The target is the NADP-reducing hydrogenase subunit HndA from Bacillota.

Target sequence: MMDMQNKSDEIEEIFSYYSQQPDKGSQEMVVALLRELQDAHGFISLELKERVEQVTGVSPNYLKCLIRMYPTLKEENTVHEIIACTGERCGKKEGGAILNALKRELRIQKNGVSINGKFKLRTQNCLKKCGTAPNIIIDDVVYSGSELKDLKKLLEKFM

Starting minibinder: GFLAVRNEIISLIRAYWKTKSKKEKERLFRKGLKILKAVLRALAATPEGEKEIRSNLRRLKNLAEVLVDEYKQDDPASYKRIVRENQ

Structure prediction before any mutation:
Amino acid sequence: MMDMQNKSDEIEEIFSYYSQQPDKGSQEMVVALLRELQDAHGFISLELKERVEQVTGVSPNYLKCLIRMYPTLKEENTVHEIIACTGERCGKKEGGAILNALKRELRIQKNGVSINGKFKLRTQNCLKKCGTAPNIIIDDVVYSGSELKDLKKLLEKFM
Amino acid sequence: GFLAVRNEIISLIRAYWKTKSKKEKERLFRKGLKILKAVLRALAATPEGEKEIRSNLRRLKNLAEVLVDEYKQDDPASYKRIVRENQ
Repeated sequence: MMDMQNKSDEIEEIFSYYSQQPDKGSQEMVVALLRELQDAHGFISLELKERVEQVTGVSPNYLKCLIRMYPTLKEENTVHEIIACTGERCGKKEGGAILNALKRELRIQKNGVSINGKFKLRTQNCLKKCGTAPNIIIDDVVYSGSELKDLKKLLEKFM
Repeated sequence: GFLAVRNEIISLIRAYWKTKSKKEKERLFRKGLKILKAVLRALAATPEGEKEIRSNLRRLKNLAEVLVDEYKQDDPASYKRIVRENQ
């Protein structure tokens, strides 16, 4: 994966190219632009949408409709942050298994973002909740014990 | 060159949007898929240091994927069959 600086440079190069196209407001060019941005950034953030509007001249409502027409384009649908504990007490038996299950279930990429773009996974050595281990935090809410028995069902609430 | 391939993909997309024929849509999709596969192979063969070439190939990839995604939505069963045939 490219680092943060290289991704920013790539985004700027993408916008530079599309801003110079005579047909920059056409459907095929706008969708191609959106796909390139998603390829580089992971999803279509609000900031990226605003820049697309500025560069291509299309209206916010038109852009919203285009994105909805293409299910492979992923908007920022409140990317959910998951924090998994990797501390030695949390990670030995159940914490390590939960982390591995999260990685497998969400197909976490090198940048920490799930393949579907809806989750960002990071780890933390101590969540200060070791008494209820295993613990994960999703959007600042702690999930422990029996809540983690079916990760697929739990994660579906956020999809 | 790259401009010629770019213009070909755009022409395929526009033709795809104009036609009501399922047979013609499939024909246009097959052409787009062939181009996409050639672009992906070229990307795999191009060193990472060739930034301009890779950028142009990524651009062609994403443009071709507009057509591929259109067909996937329109006829998912045929999409899966055709993609499987071309593995």

All structures and binding outcomes described here are predicted by computation rather than measured.

The first design changes the starting binder, our initial parent, by R6H and K61N. Predicted affinity is far lower. In the parent, R6 hydrogen-bonds to target Y17 and Q21 and forms a salt bridge with D23, while K61 pairs with target D39. The variant cannot be placed reliably, possibly because two positive charges facing acidic residues are gone.

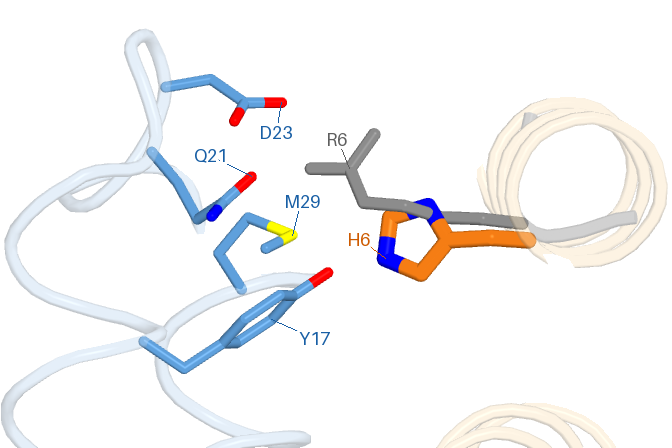
R6H beside target Y17, Q21, D23 and M29, with the old side chain gray, the new one orange and target residues blue. The close-ups each come from a single predicted structure, whose polar contacts are dashed; some don't hold up in repeat predictions, and the text doesn't count them.

W17Y with E65Q is expected to reduce affinity. The tyrosine rests against target Q27 and E28 as tryptophan did, and the glutamine still touches target R35 but forms no salt bridge. Binder I10 and S55 also lose contacts, so the cause is unclear.

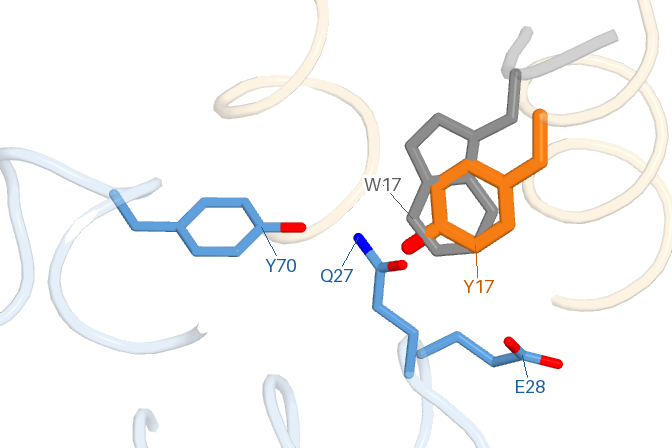
W17Y beside target Q27, E28 and Y70.

Combining W17H and E70D gives a predicted loss. The shorter D70 keeps its hydrogen bond and packing with target Y70, whereas histidine only grazes target Q27 and Y70 and leaves E28. The small ring probably covers this patch too poorly.

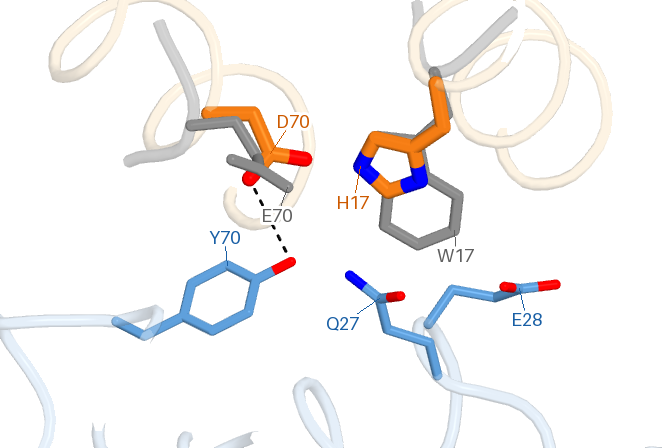
E70D and W17H with target Q27, E28 and Y70.

The next design, K61N with L63W, brings a large predicted loss. Tryptophan packs against target E28, M29 and A32, where leucine made little contact, but N61 gives up target D39 and binder R6 loses its bridge to target D23. The added packing apparently cannot repay these losses, and its bulk may cause some of them.

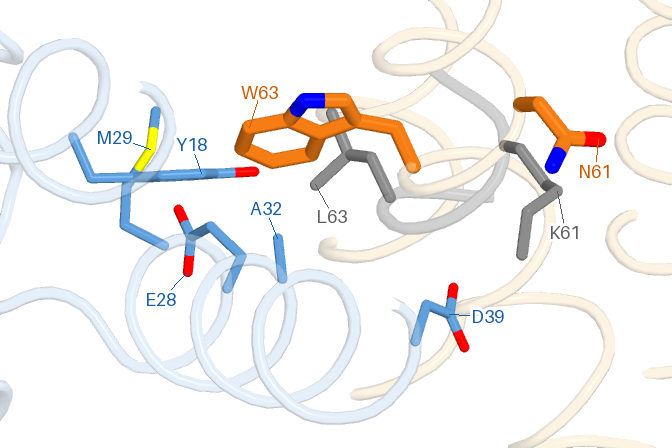
L63W and K61N with target Y18, E28, M29, A32 and D39.

Together, V66D and D69Q are predicted to be tolerated, with no gain, so the parent stays. Binder position 66 trades hydrophobic packing on target V31 and A32 for a salt bridge with R35, while position 69 releases target R35 and T72. The binder shifts, and the relocated charge may offset what is lost.

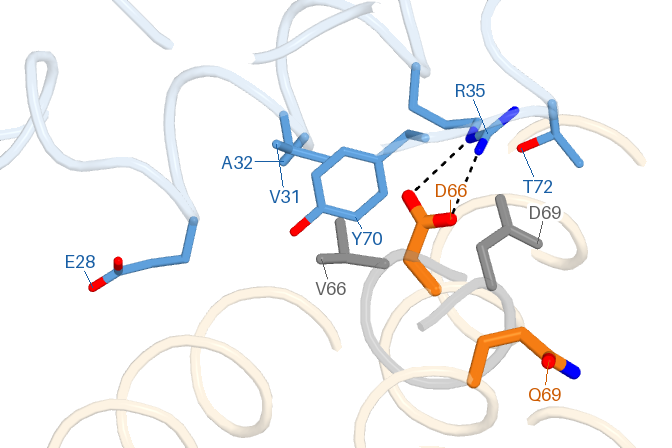
V66D and D69Q with target E28, V31, A32, R35, Y70 and T72.

R6N, I13T, S55R and L63R are expected to reduce affinity sharply. No dependable complex emerges to show why. Plausibly, asparagine cannot replace the arginine's links to target Y17, Q21 and D23, and R63 crowds the surface near target A32.

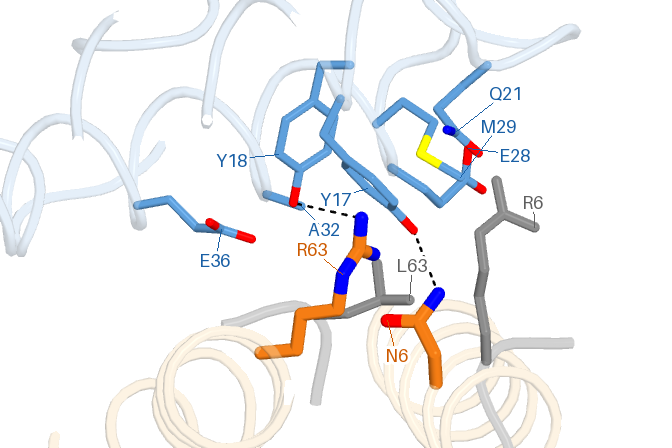
L63R and R6N amid target Y17, Q21, E28, M29 and A32.

With S55A and D69E, predicted affinity is higher. Alanine gives up a hydrogen bond to target E13. Glutamate, one carbon longer than aspartate, keeps the links to target R35 and T72 while adding packing on Y70 and a hydrogen bond to the T72 backbone. That reach is a likely source of the gain, though neither change is tested alone. This design becomes the parent.

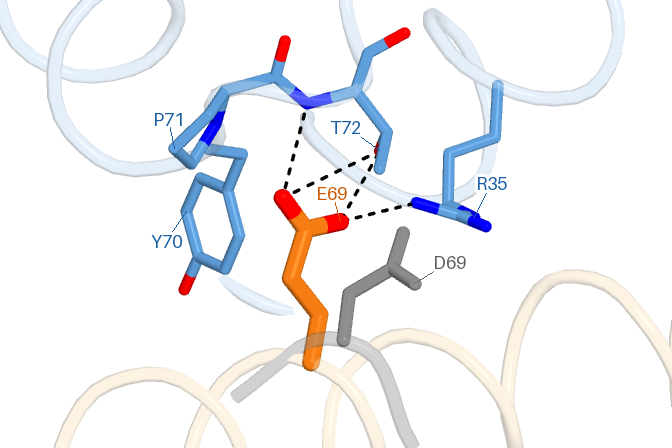
D69E beside target R35, Y70, P71 and T72.

R6K and E70D, which both conserve charge, are predicted to be damaging. Lysine contacts target Q21 and M29 but misses Y17 and D23, suggesting that arginine's broad, branched tip matters. D70 still holds target Y70, while binder R58 loses its salt bridges.

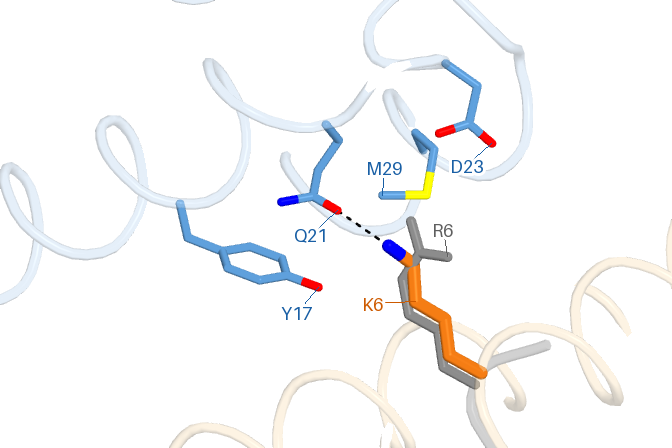
R6K beside target Y17, Q21, D23 and M29.

Introducing K61E and E65Q produces a large predicted loss. The salt bridges to target D39 and R35 both disappear, as do those of binder R58. Reversing the charge at position 61 probably turns attraction to D39 into repulsion.

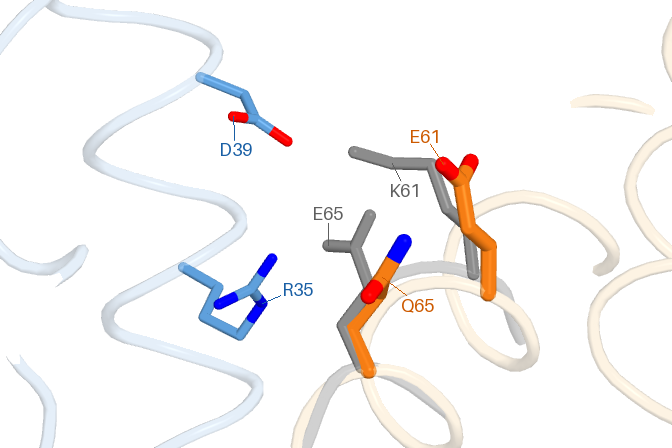
E65Q and K61E with target R35 and D39.

For R59H with E70D, predicted affinity is much lower. Histidine still lies against target Y17 and E36, but hydrogen bonds to E13 and E36 replace the salt bridge. D70 loses its packing on target Y70, and binder E69 its bridge to target R35. Weaker charge pairing at both ends of helix 3 may be responsible.

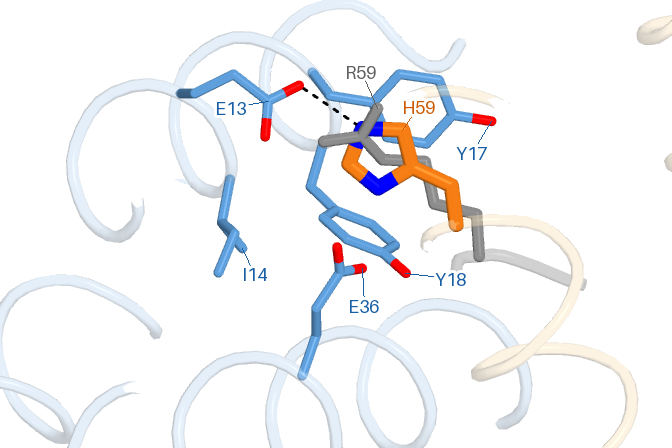
R59H among target E13, I14, Y17, Y18 and E36.

I10V and W17R, both in helix 1, are expected to enhance affinity. The smaller valine withdraws from target M29. Arginine preserves the packing on target Q27, forms a salt bridge with E28 and hydrogen-bonds to Y70. A long, positive side chain seems to suit this patch, although valine may contribute too. Both changes pass into the new parent.

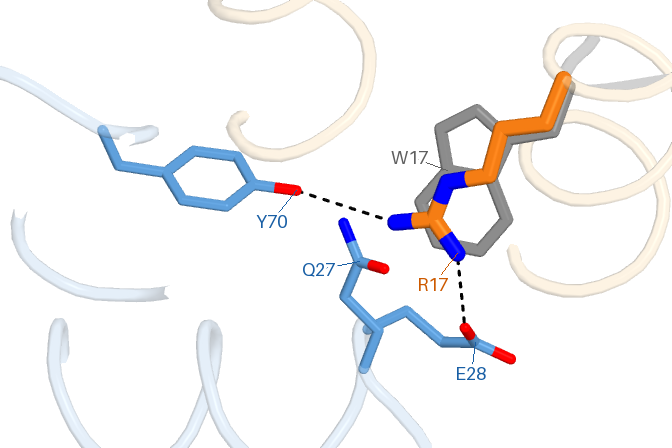
W17R beside target Q27, E28 and Y70.

A design carrying R6W, I13V, R59Q and V66L is predicted to be severely damaging. Its position on the target is uncertain, but removing the arginines that pair with target D23 and E36 is a plausible cause. Altered packing around target E28 and V31 could also count.

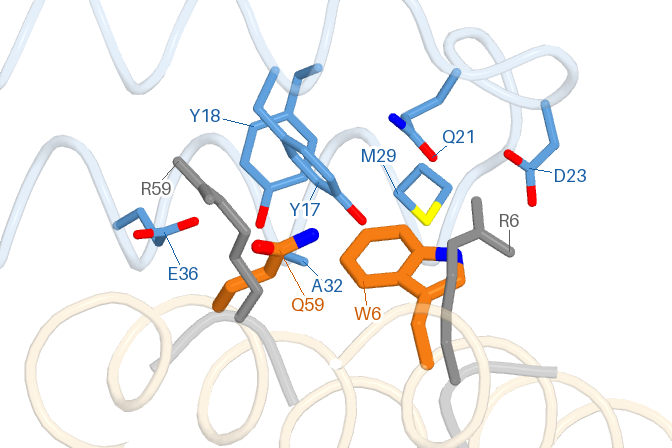
R6W and R59Q overlaid on the parent's pose, near target Y17, Q21, D23 and E36.

R6L, R14E, E69T and Q73I lead to a steep predicted loss. No trustworthy binding arrangement is found. In the parent, R6, R14 and E69 form salt bridges with target D23, E28 and R35 respectively, and Q73 hydrogen-bonds to the backbone of target M69. The replacements lack the chemistry for these bonds, so any could contribute.

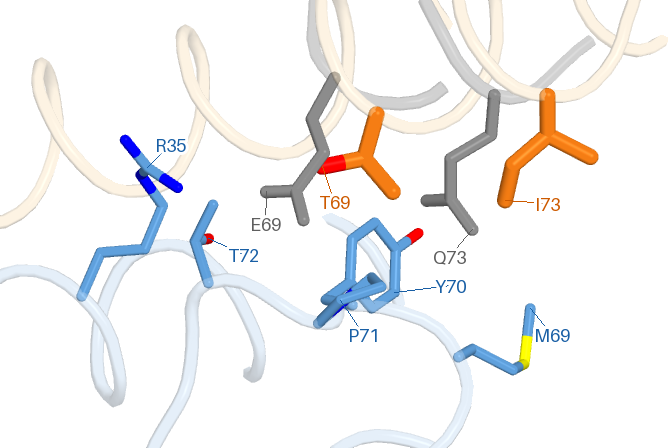
E69T and Q73I overlaid on the parent's pose, near target R35, M69, Y70, P71 and T72.

The combination of L33Y, E48K, E65Y and A77E is predicted to be advantageous. Of these, only Y65 steadily touches the target, lying against R35 without the former salt bridge, while binder N62 gains a hydrogen bond to that arginine. The contacts do not readily explain the gain. All four changes are carried forward.

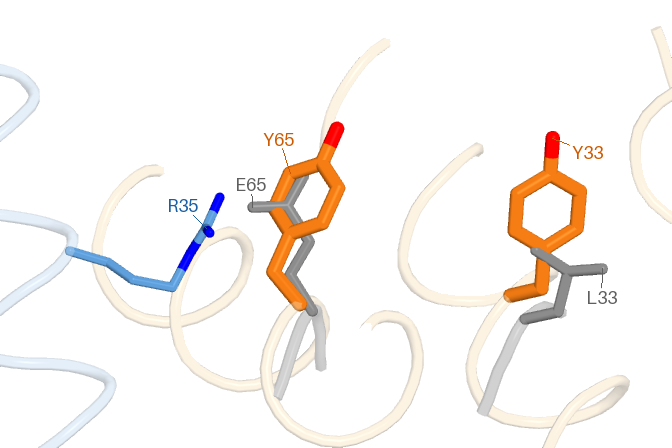
E65Y and L33Y, with target R35.

After R17G and Q73F, predicted affinity is lower. Glycine has no side chain to offer target Q27 and E28, and it tends to destabilize helices. Phenylalanine stays against target P71 but cannot hydrogen-bond to the M69 backbone. Either change could account for the result.

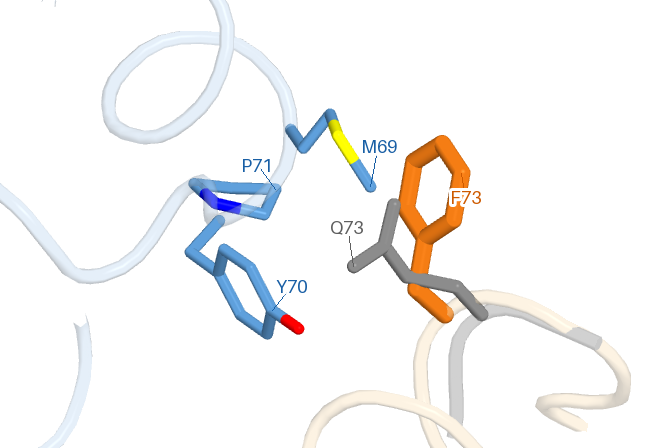
Q73F beside target M69, Y70 and P71.

Y16F with Y65E leaves predicted affinity about level, and the parent is retained. Binder position 16 makes no lasting target contact either way. E65 regains its salt bridge with target R35, and binder N62 moves its hydrogen bond from target R35 to D39. This suggests that tyrosine at 65 does not by itself explain the earlier gain.

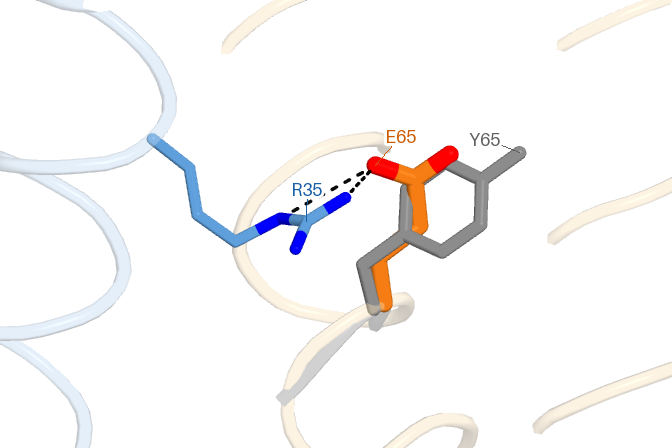
Y65E beside target R35.

R17F and Y65F are predicted to be tolerated, without an advantage over the parent, which stays. The new rings maintain packing on target Q27 and R35 respectively. Position 17 loses its salt bridge to target E28, so that bond appears dispensable here, perhaps helped by new packing from binder R14 and R58.

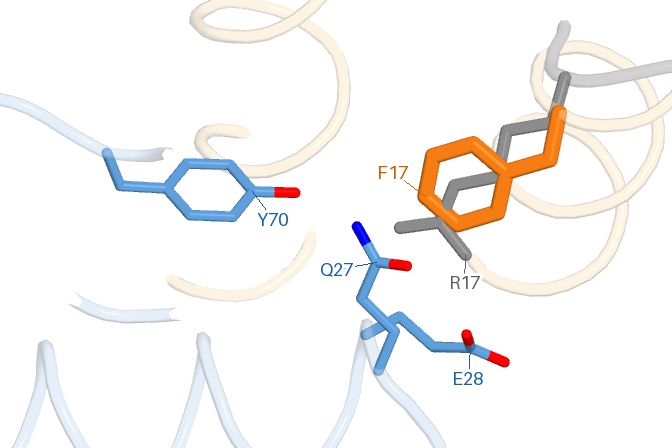
R17F beside target Q27, E28 and Y70.

Making V10I, R17L, K48E and A55E together gives a large predicted loss. The modelled complex is too uncertain for its contacts to be read. Three changes make the binder more negative opposite an acidic surface, and E55 would sit near target E13, so repulsion is a reasonable guess.

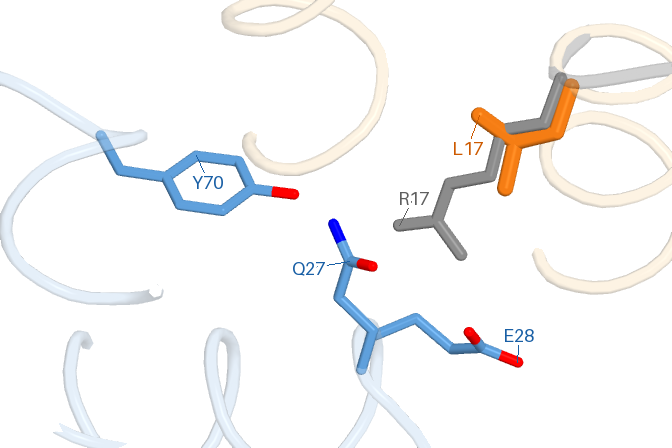
R17L overlaid on the parent's pose, near target Q27, E28 and Y70.

The best design overall carries I10V, W17R, L33Y, E48K, S55A, E65Y, D69E and A77E. Its interface is modelled with confidence, and its predicted affinity is far higher than that of the starting binder.

Its sequence is: GFLAVRNEIVSLIRAYRKTKSKKEKERLFRKGYKILKAVLRALAATPKGEKEIRANLRRLKNLAYVLVEEYKQDDPESYKRIVRENQ

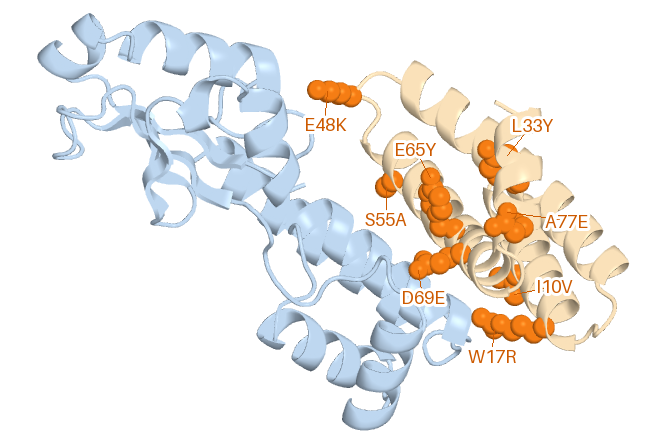
The whole complex, with the target pale blue, the binder pale orange and side chains that differ from the start as orange spheres.

The predictions favor a binder whose helices 1 and 3 meet the target's acidic residues with positive charges: R6 for target D23, R14 for E28, R59 for E13 or E36, and K61 for D39. They also favor a large side chain at binder position 17, such as arginine or phenylalanine, against target Q27. In the best model, the binder's hydrophobic I13, L63 and V66 pack around target E28 and V31.

Toward the end of helix 3, the preferred binder residues are polar: E69 to reach target R35, Y70 and T72, E70 for target Y70, and Q73 for the target's M69 backbone. Binder N62 and position 65 lie against target R35, and 65 accepts tyrosine, phenylalanine or glutamate.

The predictions disfavor replacing binder R6, R59 or K61, shortening E70, putting glycine or histidine at 17, and adding acidic residues opposite the target's own. Because every design combines changes, each of these preferences remains an inference.